# Designing a minibinder against Cmr5

The starting design is a helical minibinder of 94 residues that rests against helices of Cmr5, a CRISPR type III-B/RAMP module-associated protein from Chloroflexota. Every structure and binding effect described here is a computer prediction, with nothing measured.

Target sequence: MSTRQTQEQERAAQAWKDVRDDVKGKKEFASEYKALAASAPADIQTNGLGQTLAFWLSKGKGEHKTLYRHLSTWVVQKMGQGDDLLRWITQTDSTRYRQATVESLAFLGWLKRFAQAEL

Starting design: NYFKLLKELFSKVGKIVKDSKDAKEAIKKIKKLFEDFIKEHEDELDDDEKKFLKKFTSPSFEKVFKKQYDEAKELAEKGSDDAALYLIVVVVNN

Predicted structure:
Amino acid sequence: MSTRQTQEQERAAQAWKDVRDDVKGKKEFASEYKALAASAPADIQTNGLGQTLAFWLSKGKGEHKTLYRHLSTWVVQKMGQGDDLLRWITQTDSTRYRQATVESLAFLGWLKRFAQAEL
Amino acid sequence: NYFKLLKELFSKVGKIVKDSKDAKEAIKKIKKLFEDFIKEHEDELDDDEKKFLKKFTSPSFEKVFKKQYDEAKELAEKGSDDAALYLIVVVVNN
Repeated sequence: MSTRQTQEQERAAQAWKDVRDDVKGKKEFASEYKALAASAPADIQTNGLGQTLAFWLSKGKGEHKTLYRHLSTWVVQKMGQGDDLLRWITQTDSTRYRQATVESLAFLGWLKRFAQAEL
Repeated sequence: NYFKLLKELFSKVGKIVKDSKDAKEAIKKIKKLFEDFIKEHEDELDDDEKKFLKKFTSPSFEKVFKKQYDEAKELAEKGSDDAALYLIVVVVNN
């Protein structure tokens, strides 16, 4: 109970900083980030974490790169190695991959909430 | 639809890496695959999408992929075509 509350508070605090510092106030970019963040959990659940991340990197647009950086930085810091989420999951086992998916969805829930509230 | 086209394209990259006998063969097939794909879908791709895809046809890709070939091949052979692809996407994107 309390350990889960602490983890959610950390997720929320970082997600708020990410949206406030990197997205808020940037007009059309913010609108595109908001839309992407809204669809991201479903995309991961439908296509898997790795496929979704590869797609974001291949679009090359600012909002995809920014969302990738927000998610990658958070998840790697929490449970990974190196400095890149997609690279790390290529070398991890299925247990760690599933855990990364769960953490990604939990963090994206907060990014989506703050994007909807502030953008 | 770019996501759908990419998914199909990316599955072919993984198969090329798995089935090729060396880096030179894999590079040749990947370059041709991406050149043909760009030509076939030119009017469906925006400038940023083309810019990304053209990275796979460049001399800098050949140089980087050569260094990563053994790792990509090992990943493909261990049972996930996706893992080899993800390594290549990361390498190309950096």

The binder's helices 1 and 3 cover target F55, S58 and K59. Helix 4 reaches target R87, T90 and Q91, while helix 5 lies across target Q51, A54, L57 and L86. Swaps are always in the binder, and residues belong to the binder unless marked as the target's.

1. How does the starting design fare with L to I at position 53, L to R at position 75, Y to T at position 86 and V to Y at position 89? Result: It ranks far worse, with no reliable placement on the target. L53 had no steady contact, but L75 met target T90, Y86 hydrogen-bonded to target Q51, and V89 nestled against target A54, L57 and L86. Tyrosine may crowd that last spot, though no swap is tested alone.

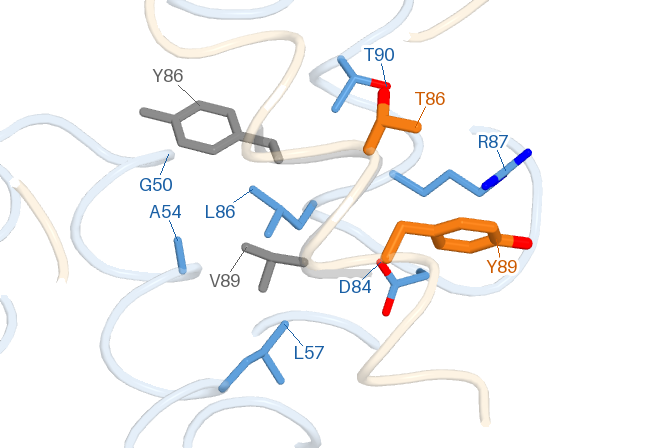
V to Y at position 89 and Y to T at position 86, overlaid on the earlier pose near target A54, L57 and L86, with old side chains gray, new ones orange and target residues blue. In every panel, a dashed line is a polar contact in that particular model; the description keeps to bonds found in a majority of the models.

2. What follows from Y to D at position 2, D to S at position 48, E to P at position 49 and F to V at position 52? Result: The design ranks far worse and has no dependable pose. Y2 lay against target F55, S58 and K59, F52 against target S58, and E49 formed a salt bridge with target K59, which D48 only grazed. Losing both rings and both acids probably strips this patch, and proline may disturb helix 3.

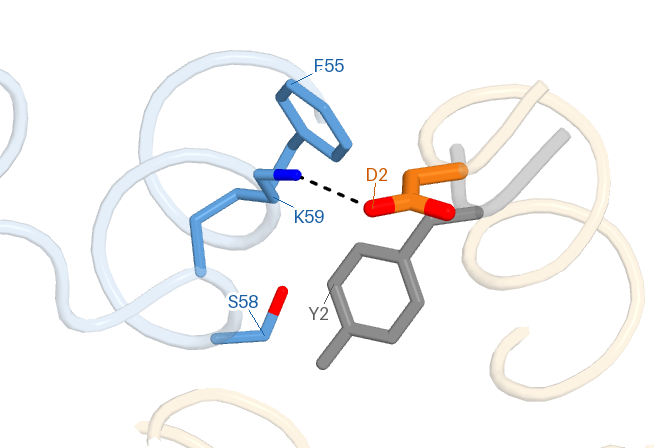
Y to D at position 2, beside target F55, S58 and K59.

3. What about L to Q at position 75 with L to D at position 87? Result: This pair ranks far worse, leaving the binding mode uncertain. L75 rested on target T90, and L87 only brushed target R87 and T90. Such light contacts explain little, but a charge at position 87 might unsettle the binder's own fold.

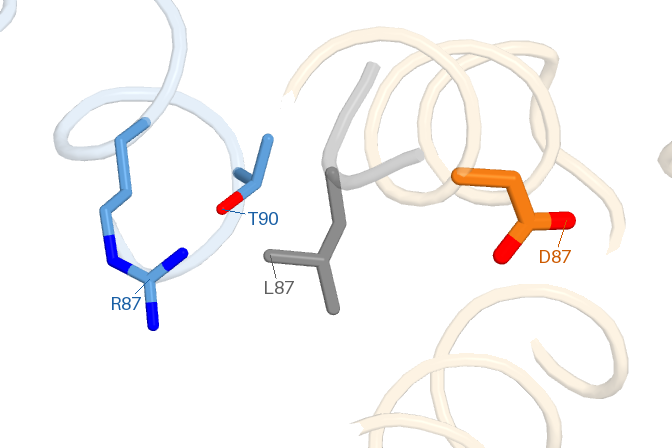
L to D at position 87, overlaid on the earlier pose near target R87 and T90.

4. How do D to L at position 46 and E to Y at position 49 compare? Result: They rank far worse, and no convincing complex emerges. Loop residue D46 lay near target K59, and E49 formed a salt bridge with it. Neither replacement can balance the lysine's charge, a plausible cause.

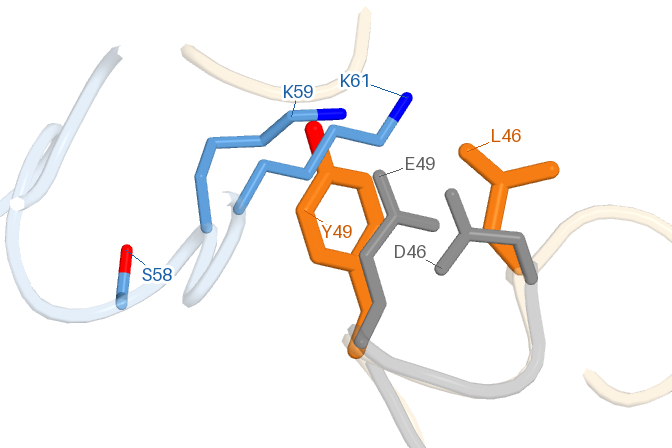
E to Y at position 49 and D to L at position 46, overlaid on the earlier pose near target S58, K59 and K61.

5. What happens in helix 5 with Y to S at position 86 and V to Y at position 90? Result: The design ranks worse. Y86 covered target G50, Q51, A54 and L86, whereas serine only skims target T90. V90 sat against target L86 and R87, but tyrosine merely grazes the arginine. F3 gains contact with target D43, apparently too little to offset the lost packing.

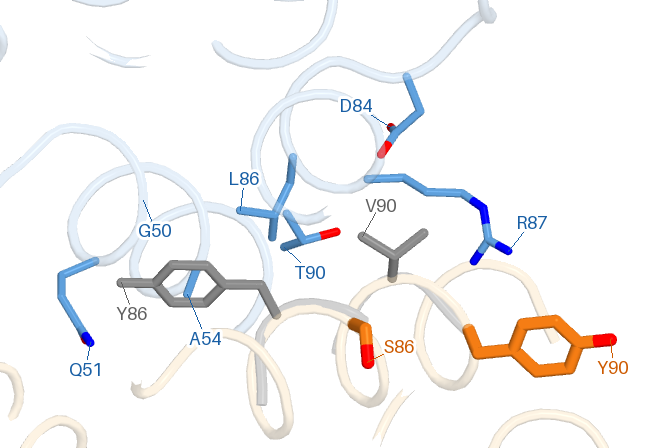
Y to S at position 86 and V to Y at position 90, near target Q51, A54, L86 and R87.

6. How does L to A at position 75 fare with Y to L at position 86? Result: The pair ranks better and is carried forward. A75 gives up contact with target T90, and L86 leans on target R87, dropping the tyrosine's hydrogen bonds to target Q51. Meanwhile F10 reaches target Q51 and A54, and K78 reaches target T90. The smaller side chains may let the binder settle differently, with leucine keeping a hydrophobic bulk that serine lacks.

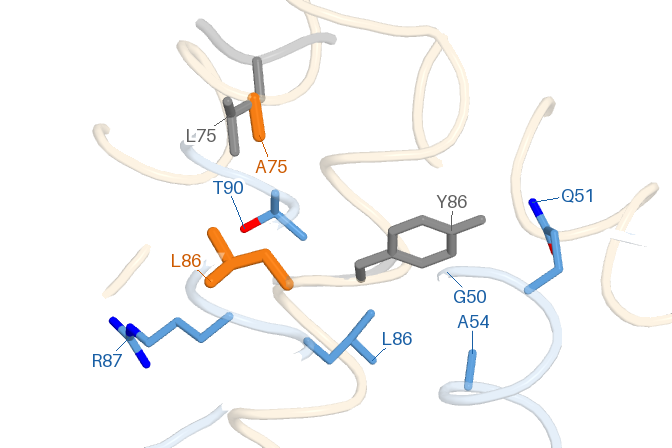
Y to L at position 86 and L to A at position 75, near target Q51, R87 and T90.

7. What do Y to L at position 2 and K to L at position 7 do to helix 1? Result: Against the best design so far, now design 6, this ranks far worse and cannot be placed reliably. K7 only brushed target Q51, but Y2 spanned target F55, S58 and K59 and hydrogen-bonded to the serine. Leucine has neither ring nor hydroxyl, so position 2 is the likelier cause.

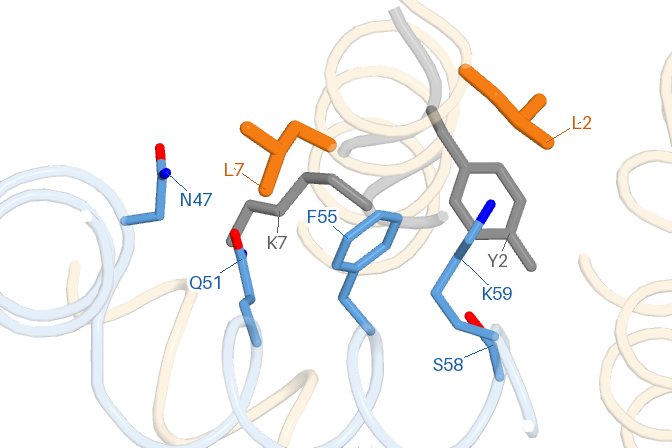
Y to L at position 2 and K to L at position 7, near target Q51, F55, S58 and K59.

8. What comes of E to N at position 49 and E to G at position 71? Result: The ranking is far worse. Neutral N49 only grazes target K59, ending that salt bridge. G71 loses the salt bridge to target R87 and the hydrogen bond to target Q91, and Q68 also lets go of the arginine. Both basic target residues seem to want acidic partners.

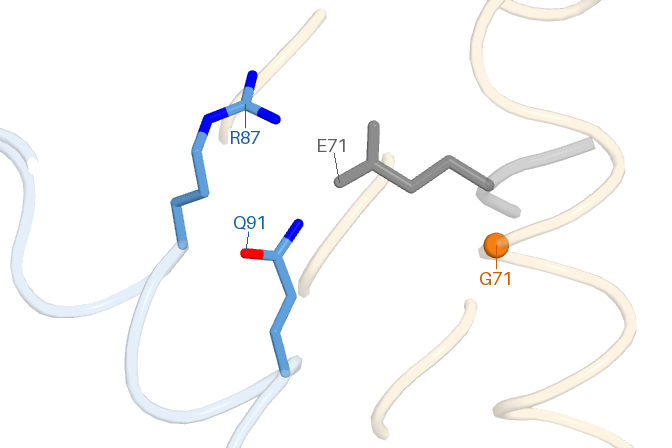
E to G at position 71, beside target R87 and Q91.

9. And F to N at position 10 with D to N at position 48? Result: This design ranks far worse. F10 covered target Q51 and A54, while the smaller, polar N10 scarcely reaches the glutamine. Position 48 stays marginal, near target K61. Although L85 gains target Q51, Q68 and K78 lose contacts, suggesting a shift across the interface.

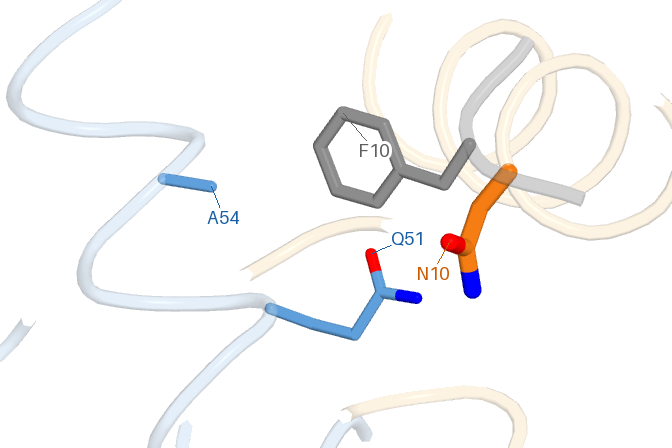
F to N at position 10, beside target Q51 and A54.

10. How do F to M at position 3 and I to V at position 88 fare? Result: They rank better, and both are kept. M3 retains target N47 and F55 but releases target D43 and T52. V88 adds target A54 to the contact isoleucine made with target L57, and K7 replaces F10 against target Q51. Slimmer hydrophobic side chains may allow a closer fit.

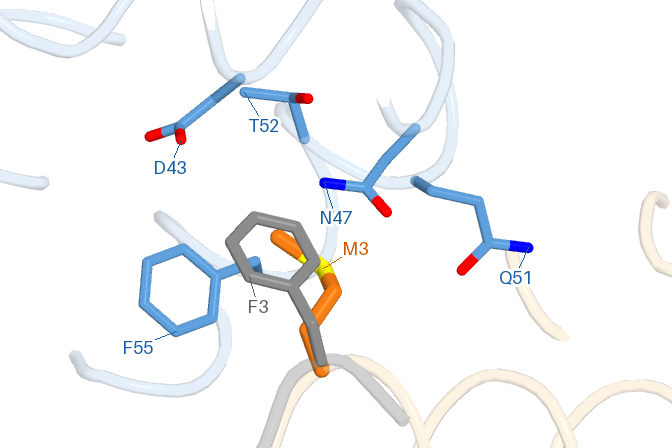
F to M at position 3, near target D43, N47, T52 and F55.

11. What follows from M to L at position 3, Q to D at position 68, A to P at position 75 and K to R at position 78? Result: Compared with design 10, it ranks far worse. L3 keeps methionine's contacts, but D68 loses the hydrogen bond to target R87, and R78 loses lysine's hold on target T90, Q91 and T92. P75, still just brushing target T90, may distort helix 4 and displace both neighbours.

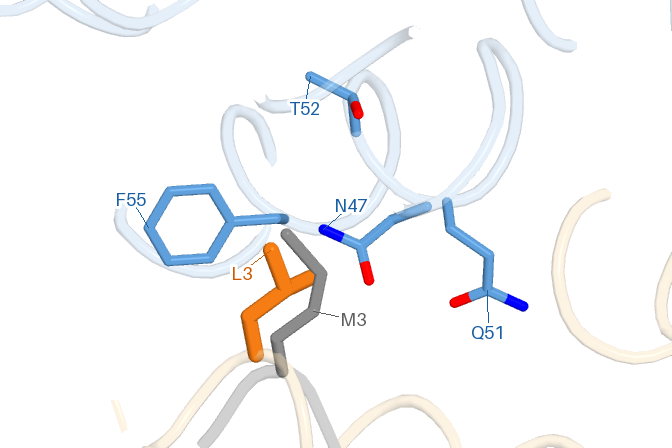
M to L at position 3, beside target N47 and F55.

12. What about D to Q at position 48 and F to P at position 52? Result: The design ranks far worse, with no trustworthy pose. D48 only skirted target S58, K59 and K61, while F52 pressed against target S58. Proline removes the ring and may bend helix 3.

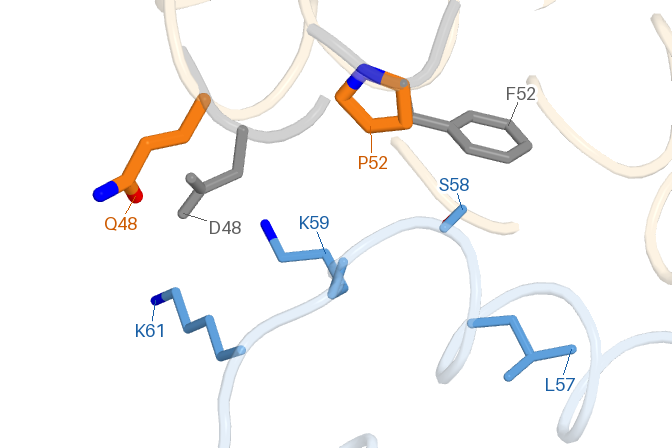
D to Q at position 48 and F to P at position 52, overlaid on the earlier pose near target S58, K59 and K61.

13. How do F to T at position 52 and D to L at position 82 compare? Result: This one ranks worse. T52 keeps contact with target S58 and adds a hydrogen bond to its backbone, while L82, like the aspartate, only grazes target T90. K78 trades its hold on target T90 and T92 for a hydrogen bond to the target Q91 backbone. The contacts give no clear cause.

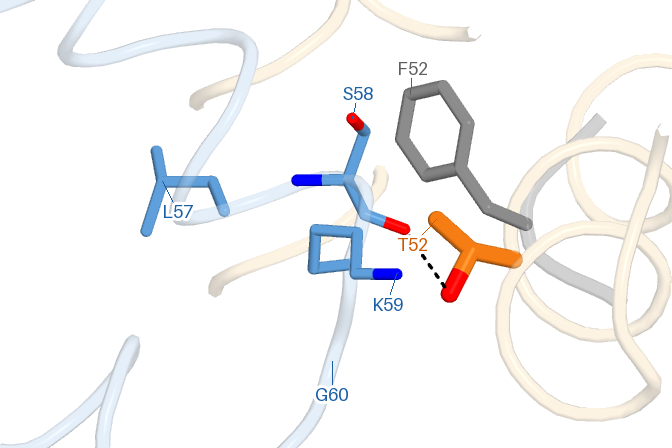
F to T at position 52, beside target L57, S58 and K59.

14. What happens with Q to R at position 68 and A to L at position 75? Result: The pair ranks far worse. Q68 hydrogen-bonded to target R87, whereas R68 brings a like charge close to it, probably causing repulsion. L75 touches target T90 as faintly as alanine did. K78 loses target T90 and T92, and the binder's L86 loses target R87.

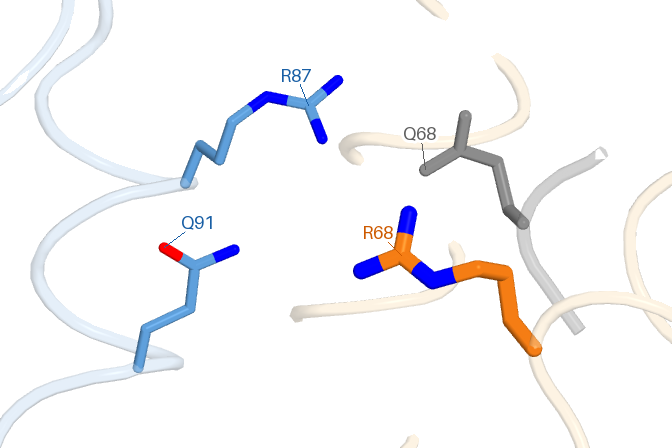
Q to R at position 68, beside target R87 and Q91.

15. And L to D at position 6 with D to E at position 48? Result: Together they rank far worse and yield no credible pose. L6 lightly touched target F55 and S58, and D48 was similarly peripheral. Since position 48 keeps its charge, the likelier problem is an acid beside the target's phenylalanine or within the binder's own packing.

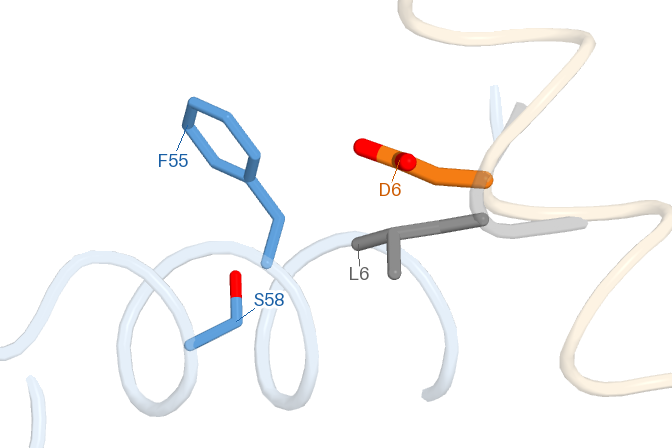
L to D at position 6, overlaid on the earlier pose near target F55 and S58.

16. What do F to V at position 52 and V to D at position 90 bring? Result: They rank far worse. V52 still meets target S58, and D90 turns a faint contact with target R87 into a salt bridge. Despite other new contacts, Q68 loses that arginine and K7 loses target Q51. The added acid may compete with Q68, or the smaller valine may support helix 3 poorly.

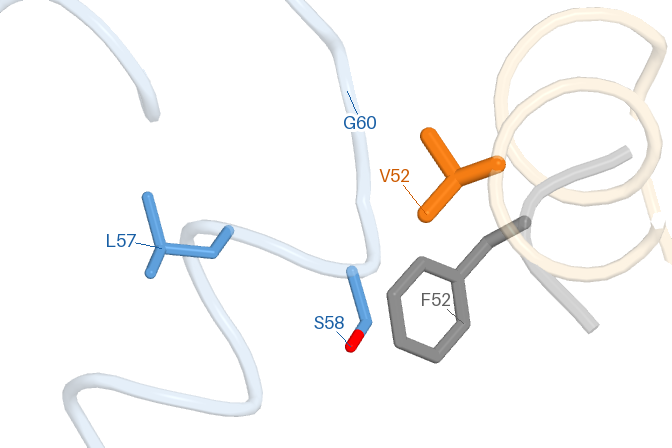
F to V at position 52, beside target L57, S58 and G60.

17. How does the design fare with M to E at position 3, E to D at position 49, F to W at position 52 and A to V at position 75? Result: It ranks far worse, its position on the target unresolved. M3 lay against target N47 and F55, E49 paired with target K59, F52 met target S58, and A75 grazed target T90. A charge beside the target's ring, a shorter acid or the added bulk could each contribute.

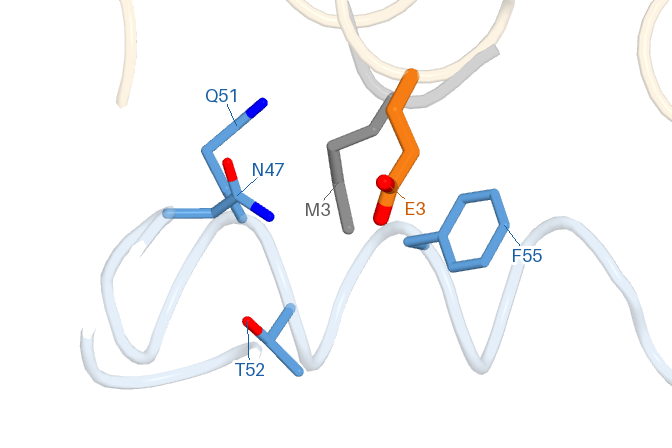
M to E at position 3, beside target N47 and F55.

18. What comes of N to G at position 1, F to I at position 10, K to R at position 78 and D to F at position 82? Result: The design ranks better and becomes the best design so far. Position 1 still makes no steady contact, and I10 meets target Q51 where F10 met target A54. R78 leaves target T90 but hydrogen-bonds to the backbone of target Q91 and T92, while F82 covers target T90 and Y97, where aspartate only grazed the threonine. These gains plausibly outweigh D81's lost hydrogen bond to target Q51. R78 made no steady contact in design 11, so its value seems to depend on its neighbours.

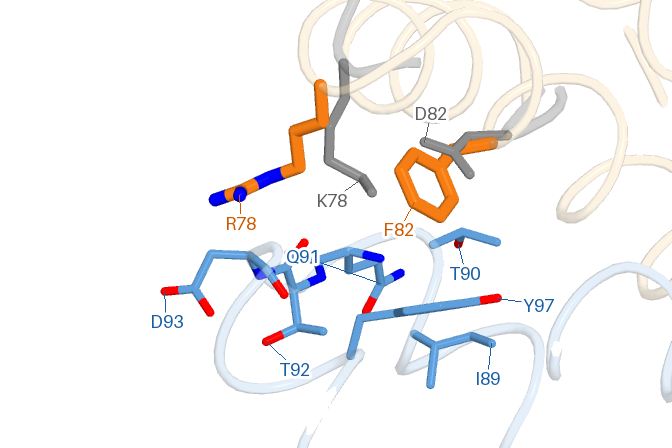
K to R at position 78 and D to F at position 82, near target T90, Q91, T92 and Y97.

19. What about E to D at position 71, R to V at position 78, V to H at position 88 and V to I at position 92? Result: Beside design 18 it ranks far worse, with no reliable pose. Aspartate may fall short of E71's partners, target R87 and Q91, and valine cannot make R78's side-chain hydrogen bonds. V88 sat against target A54 and L57, and V92 against target L57, where larger residues may not fit.

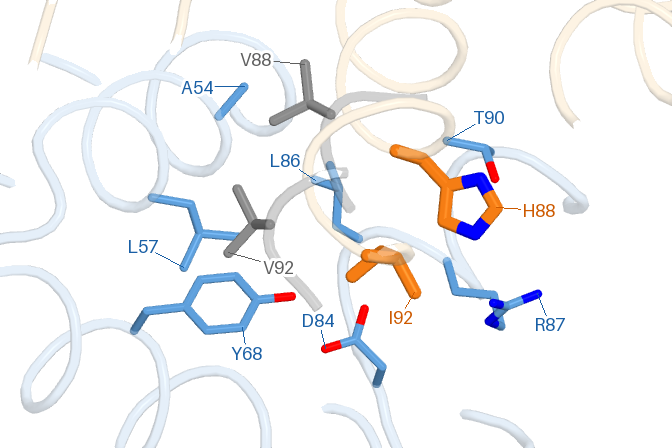
V to H at position 88 and V to I at position 92, overlaid on the earlier pose near target A54 and L57.

Design 18 is the best overall, combining the swaps of designs 6, 10 and 18. It ranks far better than the start, and its interface is predicted with confidence.

Final design: GYMKLLKELISKVGKIVKDSKDAKEAIKKIKKLFEDFIKEHEDELDDDEKKFLKKFTSPSFEKVFKKQYDEAKEAAERGSDFAALLLVVVVVNN

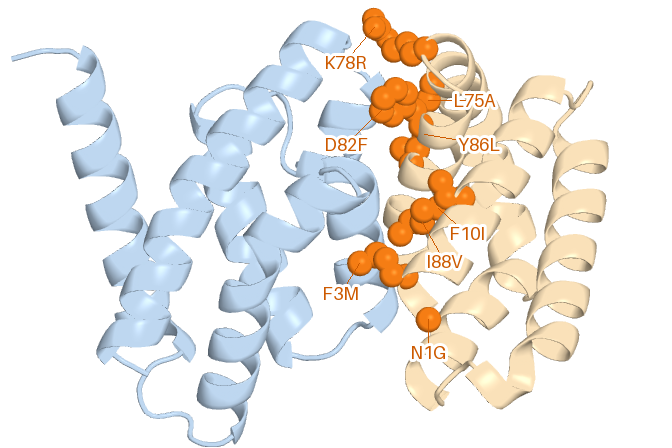
The final complex, with the target pale blue, the binder pale orange and side chains that differ from the start as orange spheres.

Because the swaps come in groups, each position's needs are inferred. Around target F55 and S58, the predictions favor tyrosine at position 2, phenylalanine at 52 and hydrophobic residues at 3 and 6, with K7 and I10 beside target Q51. They favor acids at 46 and 49 for target K59, and glutamine at 68 with glutamate at 71 for target R87. Alanine at 75, arginine at 78 and phenylalanine at 82 suit the patch around target T90 to Y97. Along helix 5, leucines at 85 and 86 and valines at 88, 89 and 92 fit against target A54, L57, L86 and R87. The predictions disfavor removing the acids at 49 and 71, placing a positive charge at 68, putting proline within the contact helices, and replacing hydrophobic interface residues with charged ones, even where a new salt bridge forms.